# Nanobody design against a Demequina thioredoxin family protein

Target, a thioredoxin family protein from Demequina (possibly one domain of it): MAPRVSLLVRAGCHLCADARALVEQECATADVDWREVDVDAHERLAERFGDEVPVVIVDQQVVGFWRIDPARLRAALQAGPGSVHA

Starting nanobody, numbered sequentially along the chain like the target: QVKLQESGGGLVQPGGSLRLSCASSVPLSSILFMGWYRQAPGKQRELVAGIASDGRTTYADSVKGRFTISRDDAKNTVFLQMNSLTTEDTAVYYCNALRLTTDGIKDYWGQGTQVTVSS

The two are predicted to dock like this:
């Protein structure tokens, strides 16, 4: 199964380091796997999200972009048994 | 496997309106992004309008103010309301859905619906 969390990034992205650190810490605390996805490796992601990186996606849901709210990410990670595994 | 079915295309005079629909075989909550692309003869396919899972929308500059994308989660359907149509809007319009997968992403496409704007 794909990791529940994907962080969309791009080369030269000034905010991506802060987002990466947040996602790494919150996912480690919640014991949830995550990955980075380079939007430029996928034409469709670059088209749709390229101007909005970094983007945090949990279970196919956009949780935040640019400066990610830690509380919102934690809430998405703590979602109960109804969470969708993609 | 997401199946997408477009409807609502047709022939319309300049200045007219059309509403396109795209029904999804799966809940929209399982889809990261849905959008409308169009392709005119001899041209590359382009994104017209899209709506992400958080409800945020995007539009091509050429359609801003004239087209509106929306979704109805209860009906698993995305709509494109097209107003103030011009001959430059003539194209086949394709519904697209995007999901993240283990290996990256997966795109799903409808068969397309023809929109023709002519006097």
């Amino acid at each position: 199964m794909a990791p529940r969390v994907s962080l969309l990034v791009r080369a030269g992205c000034h905010l991506c380091a802060d987002a990466r650190a947040l996602v790494e810490q919150e996912c480690a605390t919640a014991d949830v796997d995550w990955r980075e996805v380079d939007v430029d490796a996928h034409e469709r992601l670059a088209e749709r999200f390229g101007d909005e990186v970094p983007v945090v996606i949990v279970d196919q849901q956009v949780v935040g972009f640019w400066r990610i709210d830690p509380a919102r990410l934690r809430a998405a990670l703590q979602a109960g048994p109804g969470s969708v595994h993609a | 496997q997401v199946k997408l079915q477009e409807s609502g295309g047709g022939l319309v005079q300049p200045g007219g309106s059309l509403r396109l629909s795209c029904a999804s075989s799966v809940p929209l909550s399982s889809i990261l992004f849905m959008g409308w692309y169009r392709q005119a003869p001899g041209k590359q396919r382009e994104l017209v309008a899209g709506i992400a899972s958080d409800g945020r929308t995007t539009y091509a500059d050429s359609v801003k103010g004239r087209f509106t994308i929306s979704r109805d989660d209860a009906k698993n359907t995305v709509f494109l309301q097209m107003n103030s149509l011009t001959t430059e809007d003539t194209a086949v319009y394709y519904c697209n859905a995007l999901r993240l997968t283990t290996d990256g992403i997966k795109d799903y496409w409808g068969q397309g619906t023809q929109v023709t704007v002519s006097s």

All structures and binding changes here are a computational model's predictions, not experimental observations.

## 1. S30G/A52E/D54L

In the starting binder, Ser30 of CDR1 grazed target Gln60. In CDR2, Ala52 lightly touched target Phe49 and Val62, and Asp54 rested on Val62.

Predicted affinity stayed about level, and the starting design was retained. The binder's new Glu52 formed a salt bridge with target Arg48 but lay near the target's own Glu52, so attraction and repulsion may have cancelled. Leu54 shifted onto target Gln61, while Gly30 remained peripheral.

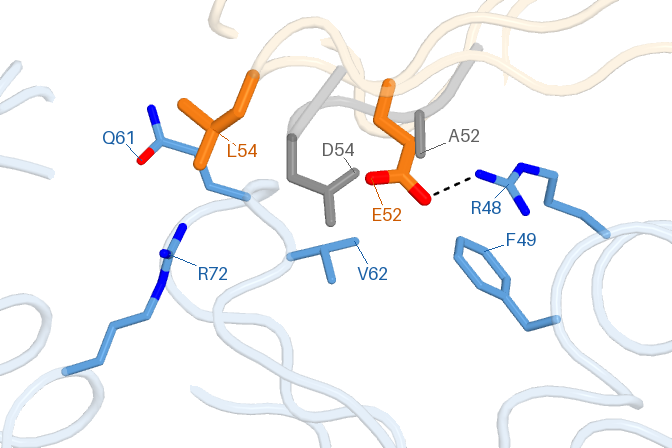
A52E and D54L near target Arg48, Phe49, Gln61 and Val62, with old side chains gray, new ones orange and target residues blue. Only one of the repeated predictions is pictured each time, with dashes for its possible hydrogen bonds; the text goes by what most predictions agree on, which may be fewer bonds.

## 2. N96V/L98F/L100M

All three mutations fell in CDR3. Asn96 had no steady contact, Leu98 lay against target Leu45, and Leu100 touched Leu45 and Ile57 while its backbone hydrogen-bonded to target Gln60.

The variant was expected to be a much weaker binder and was dropped. Met100 kept the leucine's contacts and Val96 only brushed target Arg48, but Phe98 traded Leu45 for Arg44. Poorer coverage of hydrophobic Leu45 may have contributed.

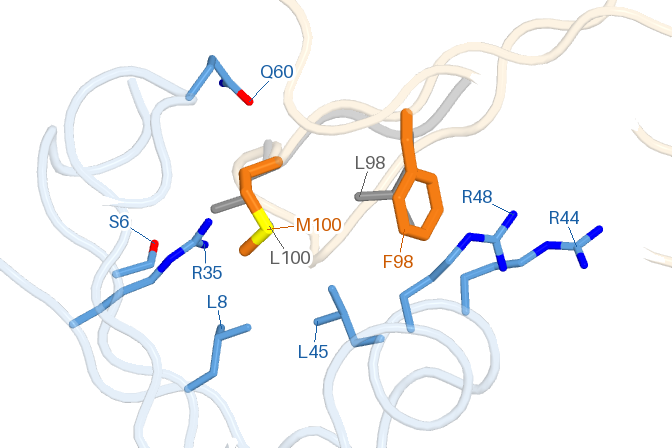
L98F and L100M beside target Arg44, Leu45, Arg48 and Gln60.

## 3. R56K/I105M/D107W

Arg56 in CDR2 formed a salt bridge with target Glu52 and leaned on Phe65. In CDR3, Ile105 contacted target His42, Arg44 and Leu45, and Asp107 paired with Arg44.

Predicted affinity fell sharply, and the mutations were discarded. The complex could not be modelled reliably, leaving the new contacts unknown. Tryptophan cannot replace aspartate's charge opposite Arg44, but any of the three changes could have mattered.

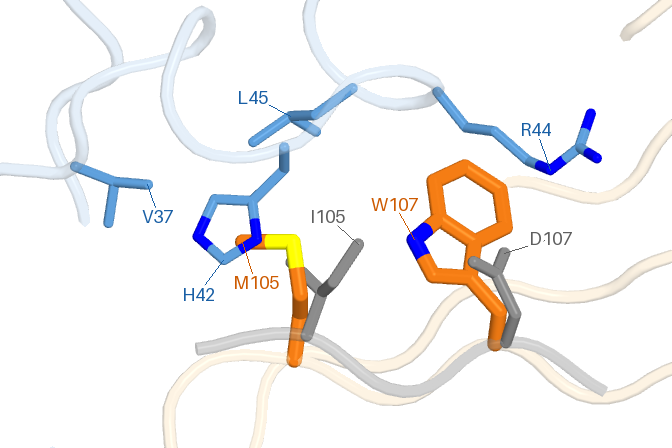
I105M and D107W near target Val37, His42, Arg44 and Leu45.

## 4. I105A

This mutation trimmed the CDR3 isoleucine that sat against target His42, Arg44 and Leu45.

Predicted affinity rose, making this the best design so far. Ala105 gave up Arg44 but still touched His42 and Leu45, and its backbone gained a hydrogen bond to His42. The smaller side chain probably let the loop settle more comfortably against this helical edge of the target.

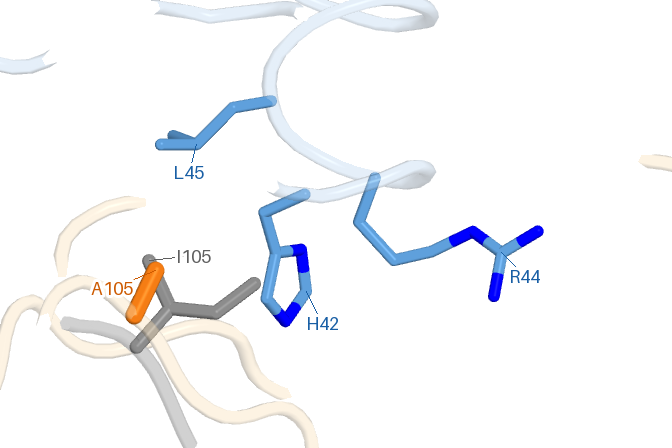
I105A beside target His42, Arg44 and Leu45.

## 5. L32Q/R99I/A105H

Leu32 in CDR1 covered target Phe49 and Ile57. In CDR3, Arg99 skimmed target Gln60, and Ala105 sat against His42 and Leu45.

This variant was expected to bind far more weakly, so the I105A design stayed. No dependable binding geometry emerged. A polar glutamine would suit the greasy Phe49 and Ile57 surface poorly, and histidine restored bulk where trimming had just helped, but neither explanation was isolated.

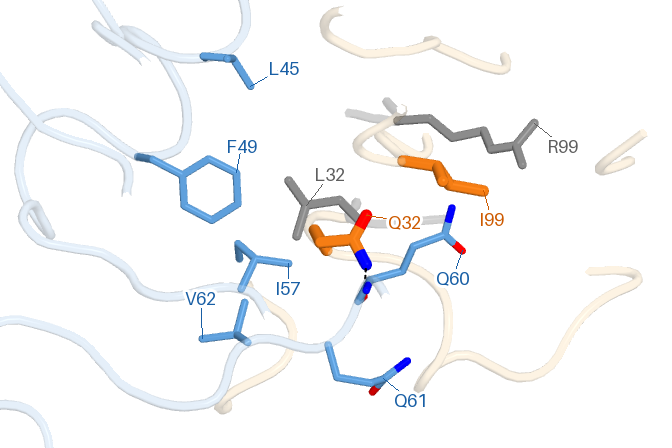
L32Q and R99I near target Phe49, Ile57, Gln60 and Val62.

## 6. S53T/L100F/T102G

Ser53 in CDR2 hydrogen-bonded to the backbone of target Gln60 and Val62, and Leu100 sat on Leu45 and Ile57. Thr102 in CDR3 bonded to the backbone of target Met1 and Ala2 and, through its own backbone, to Arg35.

A large fall in predicted affinity ruled the variant out. Thr53 lost the Val62 bond, and Gly102 lost its hydrogen bonds. Phe100 reached further, adding target Ser6, Leu8 and Val37. The extra contact evidently did not compensate for the lost bonds, and the ring may itself have crowded the site.

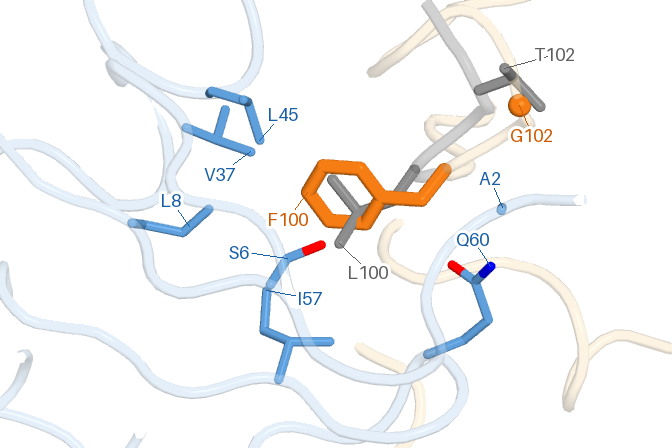
L100F and T102G among target Ala2, Ser6, Leu8, Val37, Leu45 and Ile57.

## 7. F33Y/M34V/T102A

In CDR1, Phe33 lay against target Arg48, and Met34 had no steady contact. Thr102 bonded to the target's N-terminal backbone and to Arg35.

The result was expected to be a stronger binder and became the best design so far, with I105A retained. Tyr33 stayed on Arg48, and Val34 remained off the interface. Ala102 touched target Ala2 and kept the backbone bond to Arg35, suggesting that the threonine hydroxyl was dispensable. Framework Tyr37 gained contact with target Glu47 but lost its hydrogen bond to Arg44. These shifts did not clearly explain the gain.

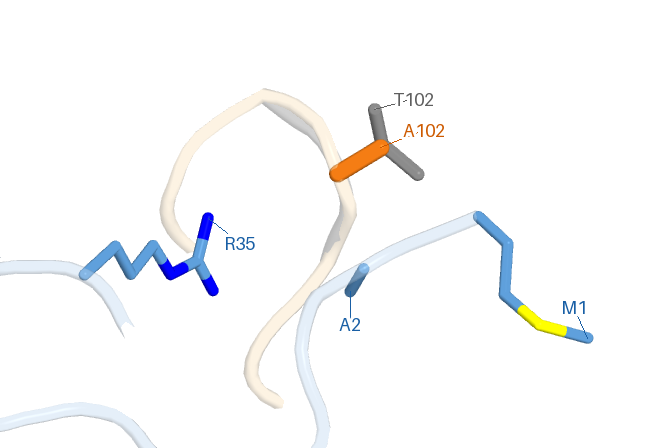
T102A beside target Met1, Ala2 and Arg35.

## 8. Y33R/A52W/L100Y

Binder Tyr33 rested on target Arg48, which Ala52 only grazed. Leu100 occupied the patch formed by target Leu45 and Ile57.

Predicted affinity dropped steeply, no trustworthy complex was obtained, and the variant was set aside. Arg33 would have brought a positive charge toward Arg48, while the two new aromatic residues needed more room. Repulsion and crowding were both plausible causes.

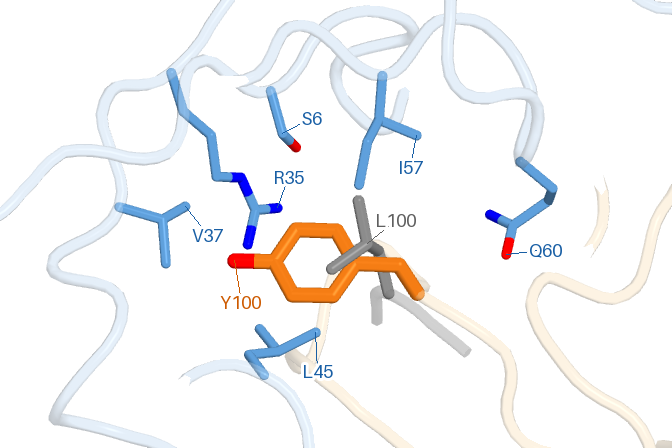
L100Y near target Ser6, Arg35, Leu45, Ile57 and Gln60.

## 9. Y33D/A105Q/D107W

Tyr33 contacted target Arg48, and Ala105 contacted His42 and Leu45. Asp107 hydrogen-bonded to target His42 and formed a salt bridge with Arg44.

This combination was expected to be a weaker binder and was not kept. Asp33 gained a salt bridge with Arg48, and Gln105 bonded to His42 but left Leu45. Trp107 lay over Arg44 and Leu45, while binder Leu98 lost contact with both. The new charge pair may have been outweighed by the lost one and the disturbed CDR3 packing.

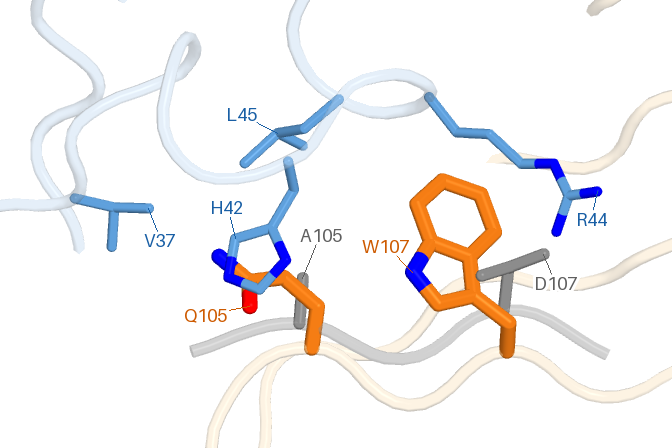
A105Q and D107W beside target His42, Arg44 and Leu45.

## 10. D54I/A102R/K106Y

Asp54 touched target Val62. Ala102 met target Ala2 and bonded through its backbone to Arg35, while Lys106 in CDR3 brushed His42.

Predicted affinity fell a long way, leaving the best design so far unchanged. All three replacements kept their predecessors' contacts, though binder Gly104 lost its backbone bond to Arg35. An arginine near Arg35 might have unsettled the loop, but the contacts accounted poorly for so large a loss.

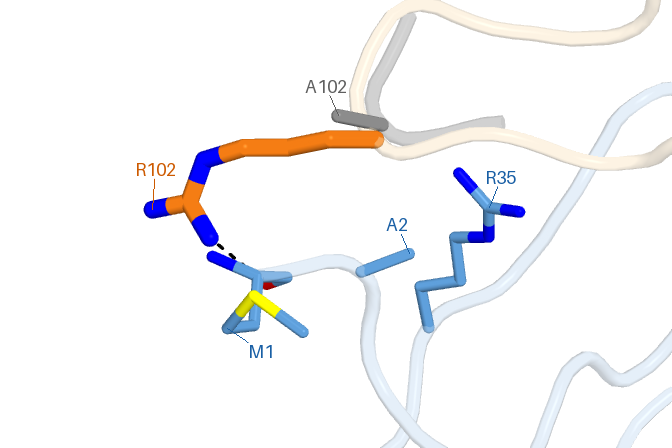
A102R beside target Met1, Ala2 and Arg35.

## 11. S30R/I31L/D54N

Ser30 and Ile31 in CDR1 were both in marginal contact with target Gln60, and Asp54 lay on Val62.

The variant was expected to bind more weakly and was rejected. Arg30, Leu31 and Asn54 made the same contacts as the residues they replaced, so the interface offered no evident reason for the decline.

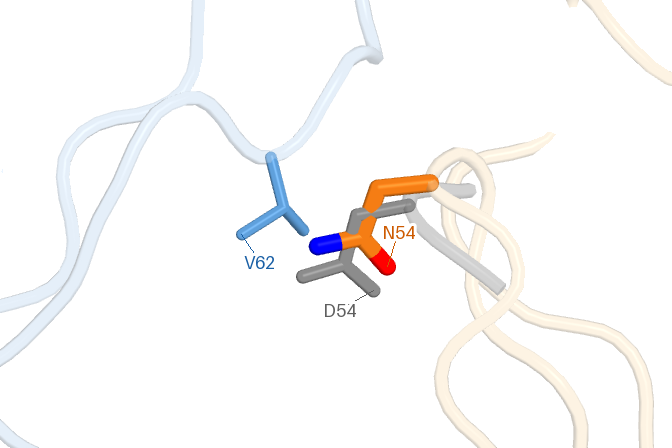
D54N beside target Val62.

## 12. Y33F/L100D/K106A

Tyr33 lay on target Arg48, Leu100 covered Leu45 and Ile57, and Lys106 sat at the edge of His42.

Predicted affinity was far lower, and nothing was carried forward. The binder could not be placed with confidence. Phe33 had been tolerated in earlier designs and Lys106 contributed little contact, so suspicion fell on Asp100, which would put a charge against a hydrophobic surface.

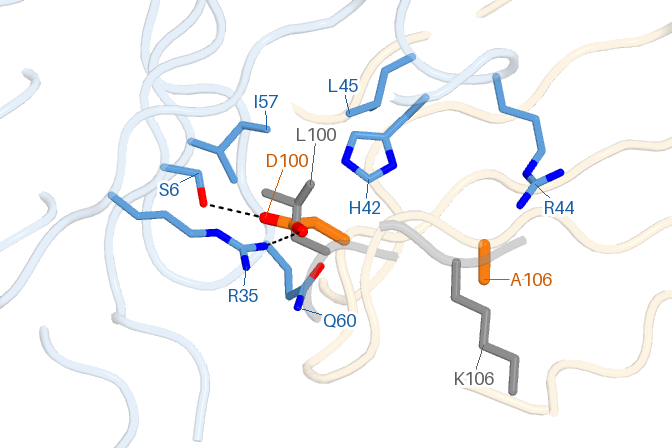
L100D and K106A near target His42, Leu45, Ile57 and Gln60.

## 13. A105Q

Glutamine alone replaced the CDR3 alanine that touched target His42 and Leu45.

Predicted affinity fell, and alanine stayed. Gln105 added contact with target Arg44 and hydrogen-bonded to the backbone of Arg44 and Leu45. However, binder Gly104 lost its bond to target Arg35, and Asp107 no longer rested against His42. The longer side chain seemed to gain its contacts at its neighbours' expense.

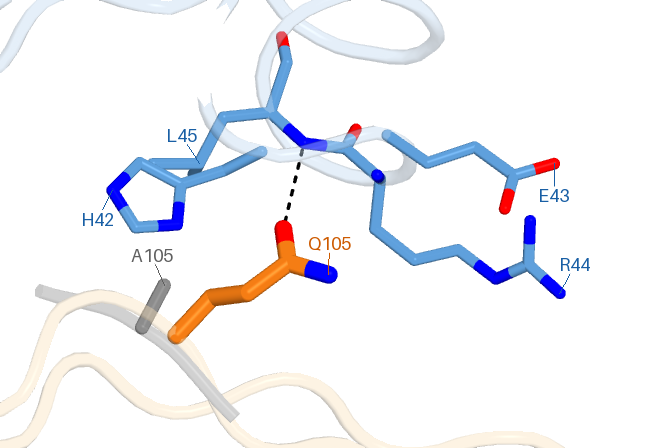
A105Q beside target His42, Glu43, Arg44 and Leu45.

## 14. S29R/S30R/T58I

In CDR1, Ser29 bonded through its backbone to target Gln61, and Ser30 grazed Gln60. Thr58 in CDR2 only just reached target Arg48.

This variant was expected to be a stronger binder and took over as the best design so far. Arg29 preserved the backbone bond, and Arg30 remained marginal. Ile58 settled against Arg48, and binder Tyr37 gained contact with target Arg44, where Asp107 lost packing but kept its salt bridge. Isoleucine against arginine's aliphatic stem was a plausible source of the gain, although T58I was not tested alone.

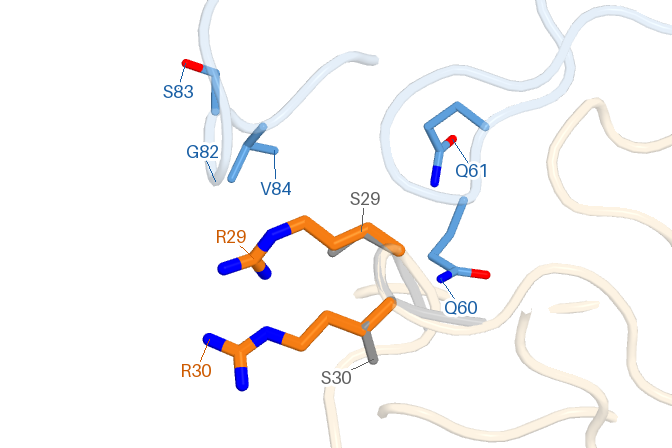
S29R and S30R near target Gln60, Gln61 and Val84.

## 15. S53A

This mutation removed the hydroxyl of Ser53, which hydrogen-bonded to the backbone of target Gln60 and Val62 while the residue lay against Gln61.

The alanine variant was expected to be a weaker binder, so serine was kept. Ala53 made neither bond. Elsewhere in CDR2, Ala52 lost target Phe49, Asp54 lost Val62, and Arg56 lost its backbone bond to Arg48. The hydroxyl probably anchored the whole loop to the target's exposed backbone.

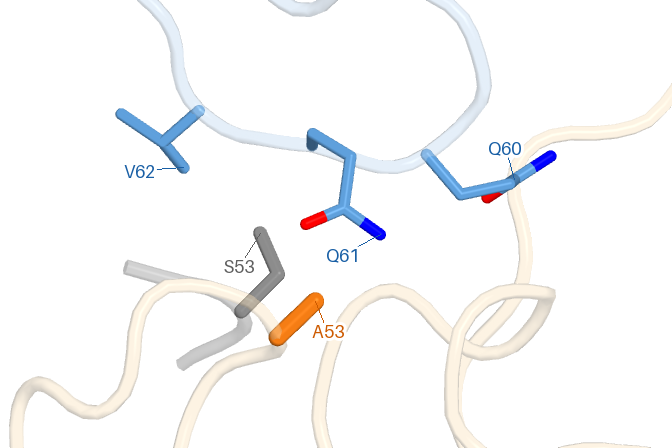
S53A beside target Gln60, Gln61 and Val62.

## 16. I31T/L32Y/D107L

Ile31 skimmed target Gln60, and Leu32 sat on Phe49 and Ile57. Asp107 touched target His42 and paired with Arg44.

A steep fall in predicted affinity came with no reliable arrangement of the complex, and the variant was dropped. Tyrosine may have been too large for the Leu32 site, and Leu107 could not form a salt bridge. Their effects could not be separated from each other or from I31T.

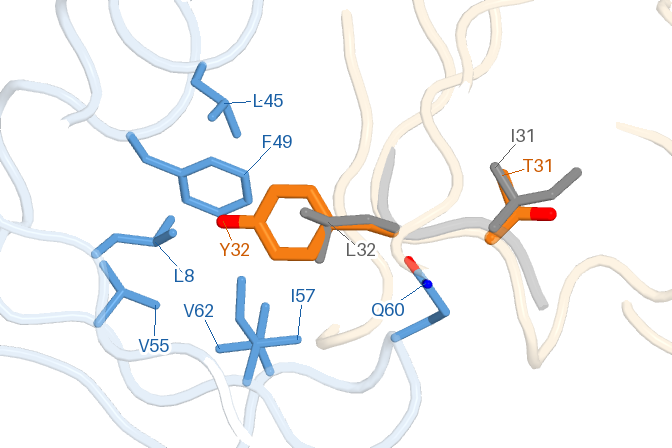
I31T and L32Y laid onto the earlier design's pose, near target Phe49, Ile57, Gln60 and Val62.

## 17. A105Y

An aromatic side chain replaced Ala105, next to target His42 and Leu45.

Predicted affinity declined, and Ala105 was retained. Tyr105 touched His42, Arg44 and Leu45, as the original isoleucine had. Binder Asp107 shifted its packing from His42 to Arg44, and Asn96 lost Arg44. As with glutamine, added bulk appeared to displace the surrounding residues.

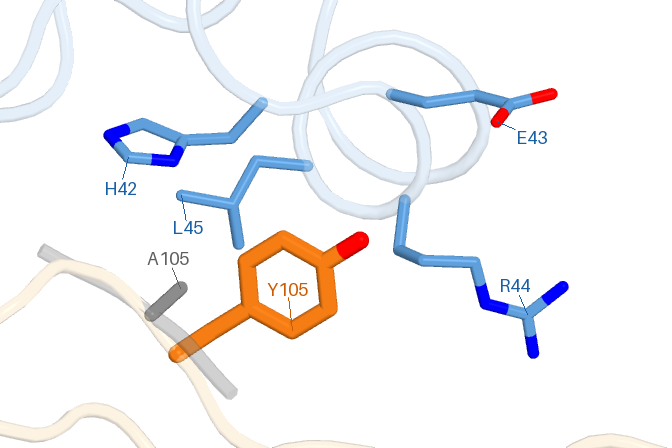
A105Y beside target His42, Glu43, Arg44 and Leu45.

## 18. L32K/L100F/T101V

Leu32 and Leu100 both touched target Ile57, with Phe49 and Leu45 as their other partners, respectively. Thr101 in CDR3 bonded through its backbone to target Arg35.

The variant was expected to be a far weaker binder and was discarded. Its position on the target remained uncertain. A charge at 32 and a ring at 100 probably disrupted the shared hydrophobic patch, though a contribution from T101V could not be excluded.

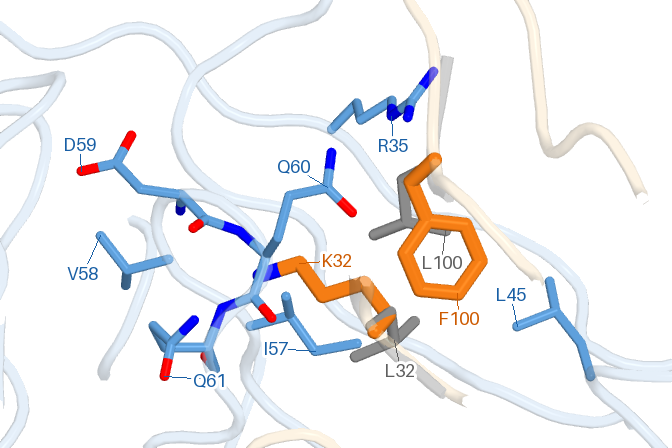
L32K and L100F laid onto the earlier design's pose, near target Leu45, Ile57 and Gln60.

## The best design and what the target favors

The best design overall came from variant 14 and carried S29R/S30R/F33Y/M34V/T58I/T102A/I105A. Its interface was modelled with confidence, and it was expected to be a much stronger binder than the start.

Final sequence: QVKLQESGGGLVQPGGSLRLSCASSVPLRRILYVGWYRQAPGKQRELVAGIASDGRTIYADSVKGRFTISRDDAKNTVFLQMNSLTTEDTAVYYCNALRLTADGAKDYWGQGTQVTVSS

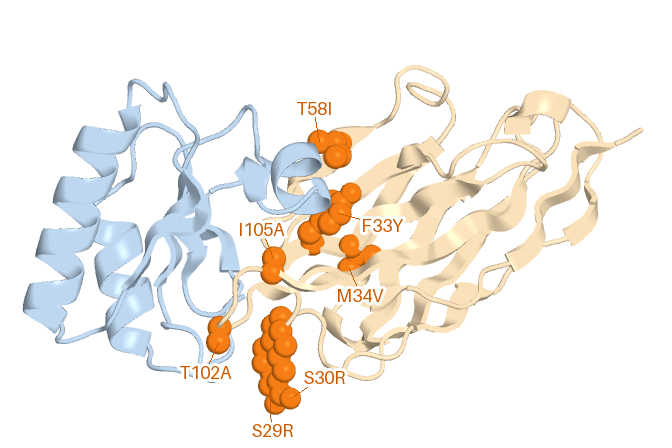
The final complex, with the target pale blue, the binder pale orange and side chains that differ from the start as orange spheres.

The predictions favored medium-sized aliphatic side chains over target Leu45, Phe49 and Ile57, supplied by binder Leu32, Leu98 and Leu100. Every variant that replaced one of these leucines fared far worse, although each also carried other mutations.

Single mutations gave the clearest evidence. Binder position 53 favored serine, whose hydroxyl reached the backbone of target Gln60 and Val62. Position 105 favored alanine over isoleucine, glutamine and tyrosine beside target His42 and Leu45.

Less directly, the predictions supported binder Asp107 opposite target Arg44, Arg56 opposite target Glu52, and Tyr33 and Ile58 against target Arg48. Framework Tyr37 also met target Arg44 and Glu47. Backbone bonds from binder residues 101, 102 and 104 to target Arg35 helped hold CDR3, with a small alanine sufficient at 102.

On these predictions, the changes to avoid were polar, charged or aromatic replacements for the leucines, bulk at 105, and loss of the Ser53 hydroxyl or the Asp107 charge. Extra contacts were no guarantee of a gain, particularly when neighbouring residues lost theirs.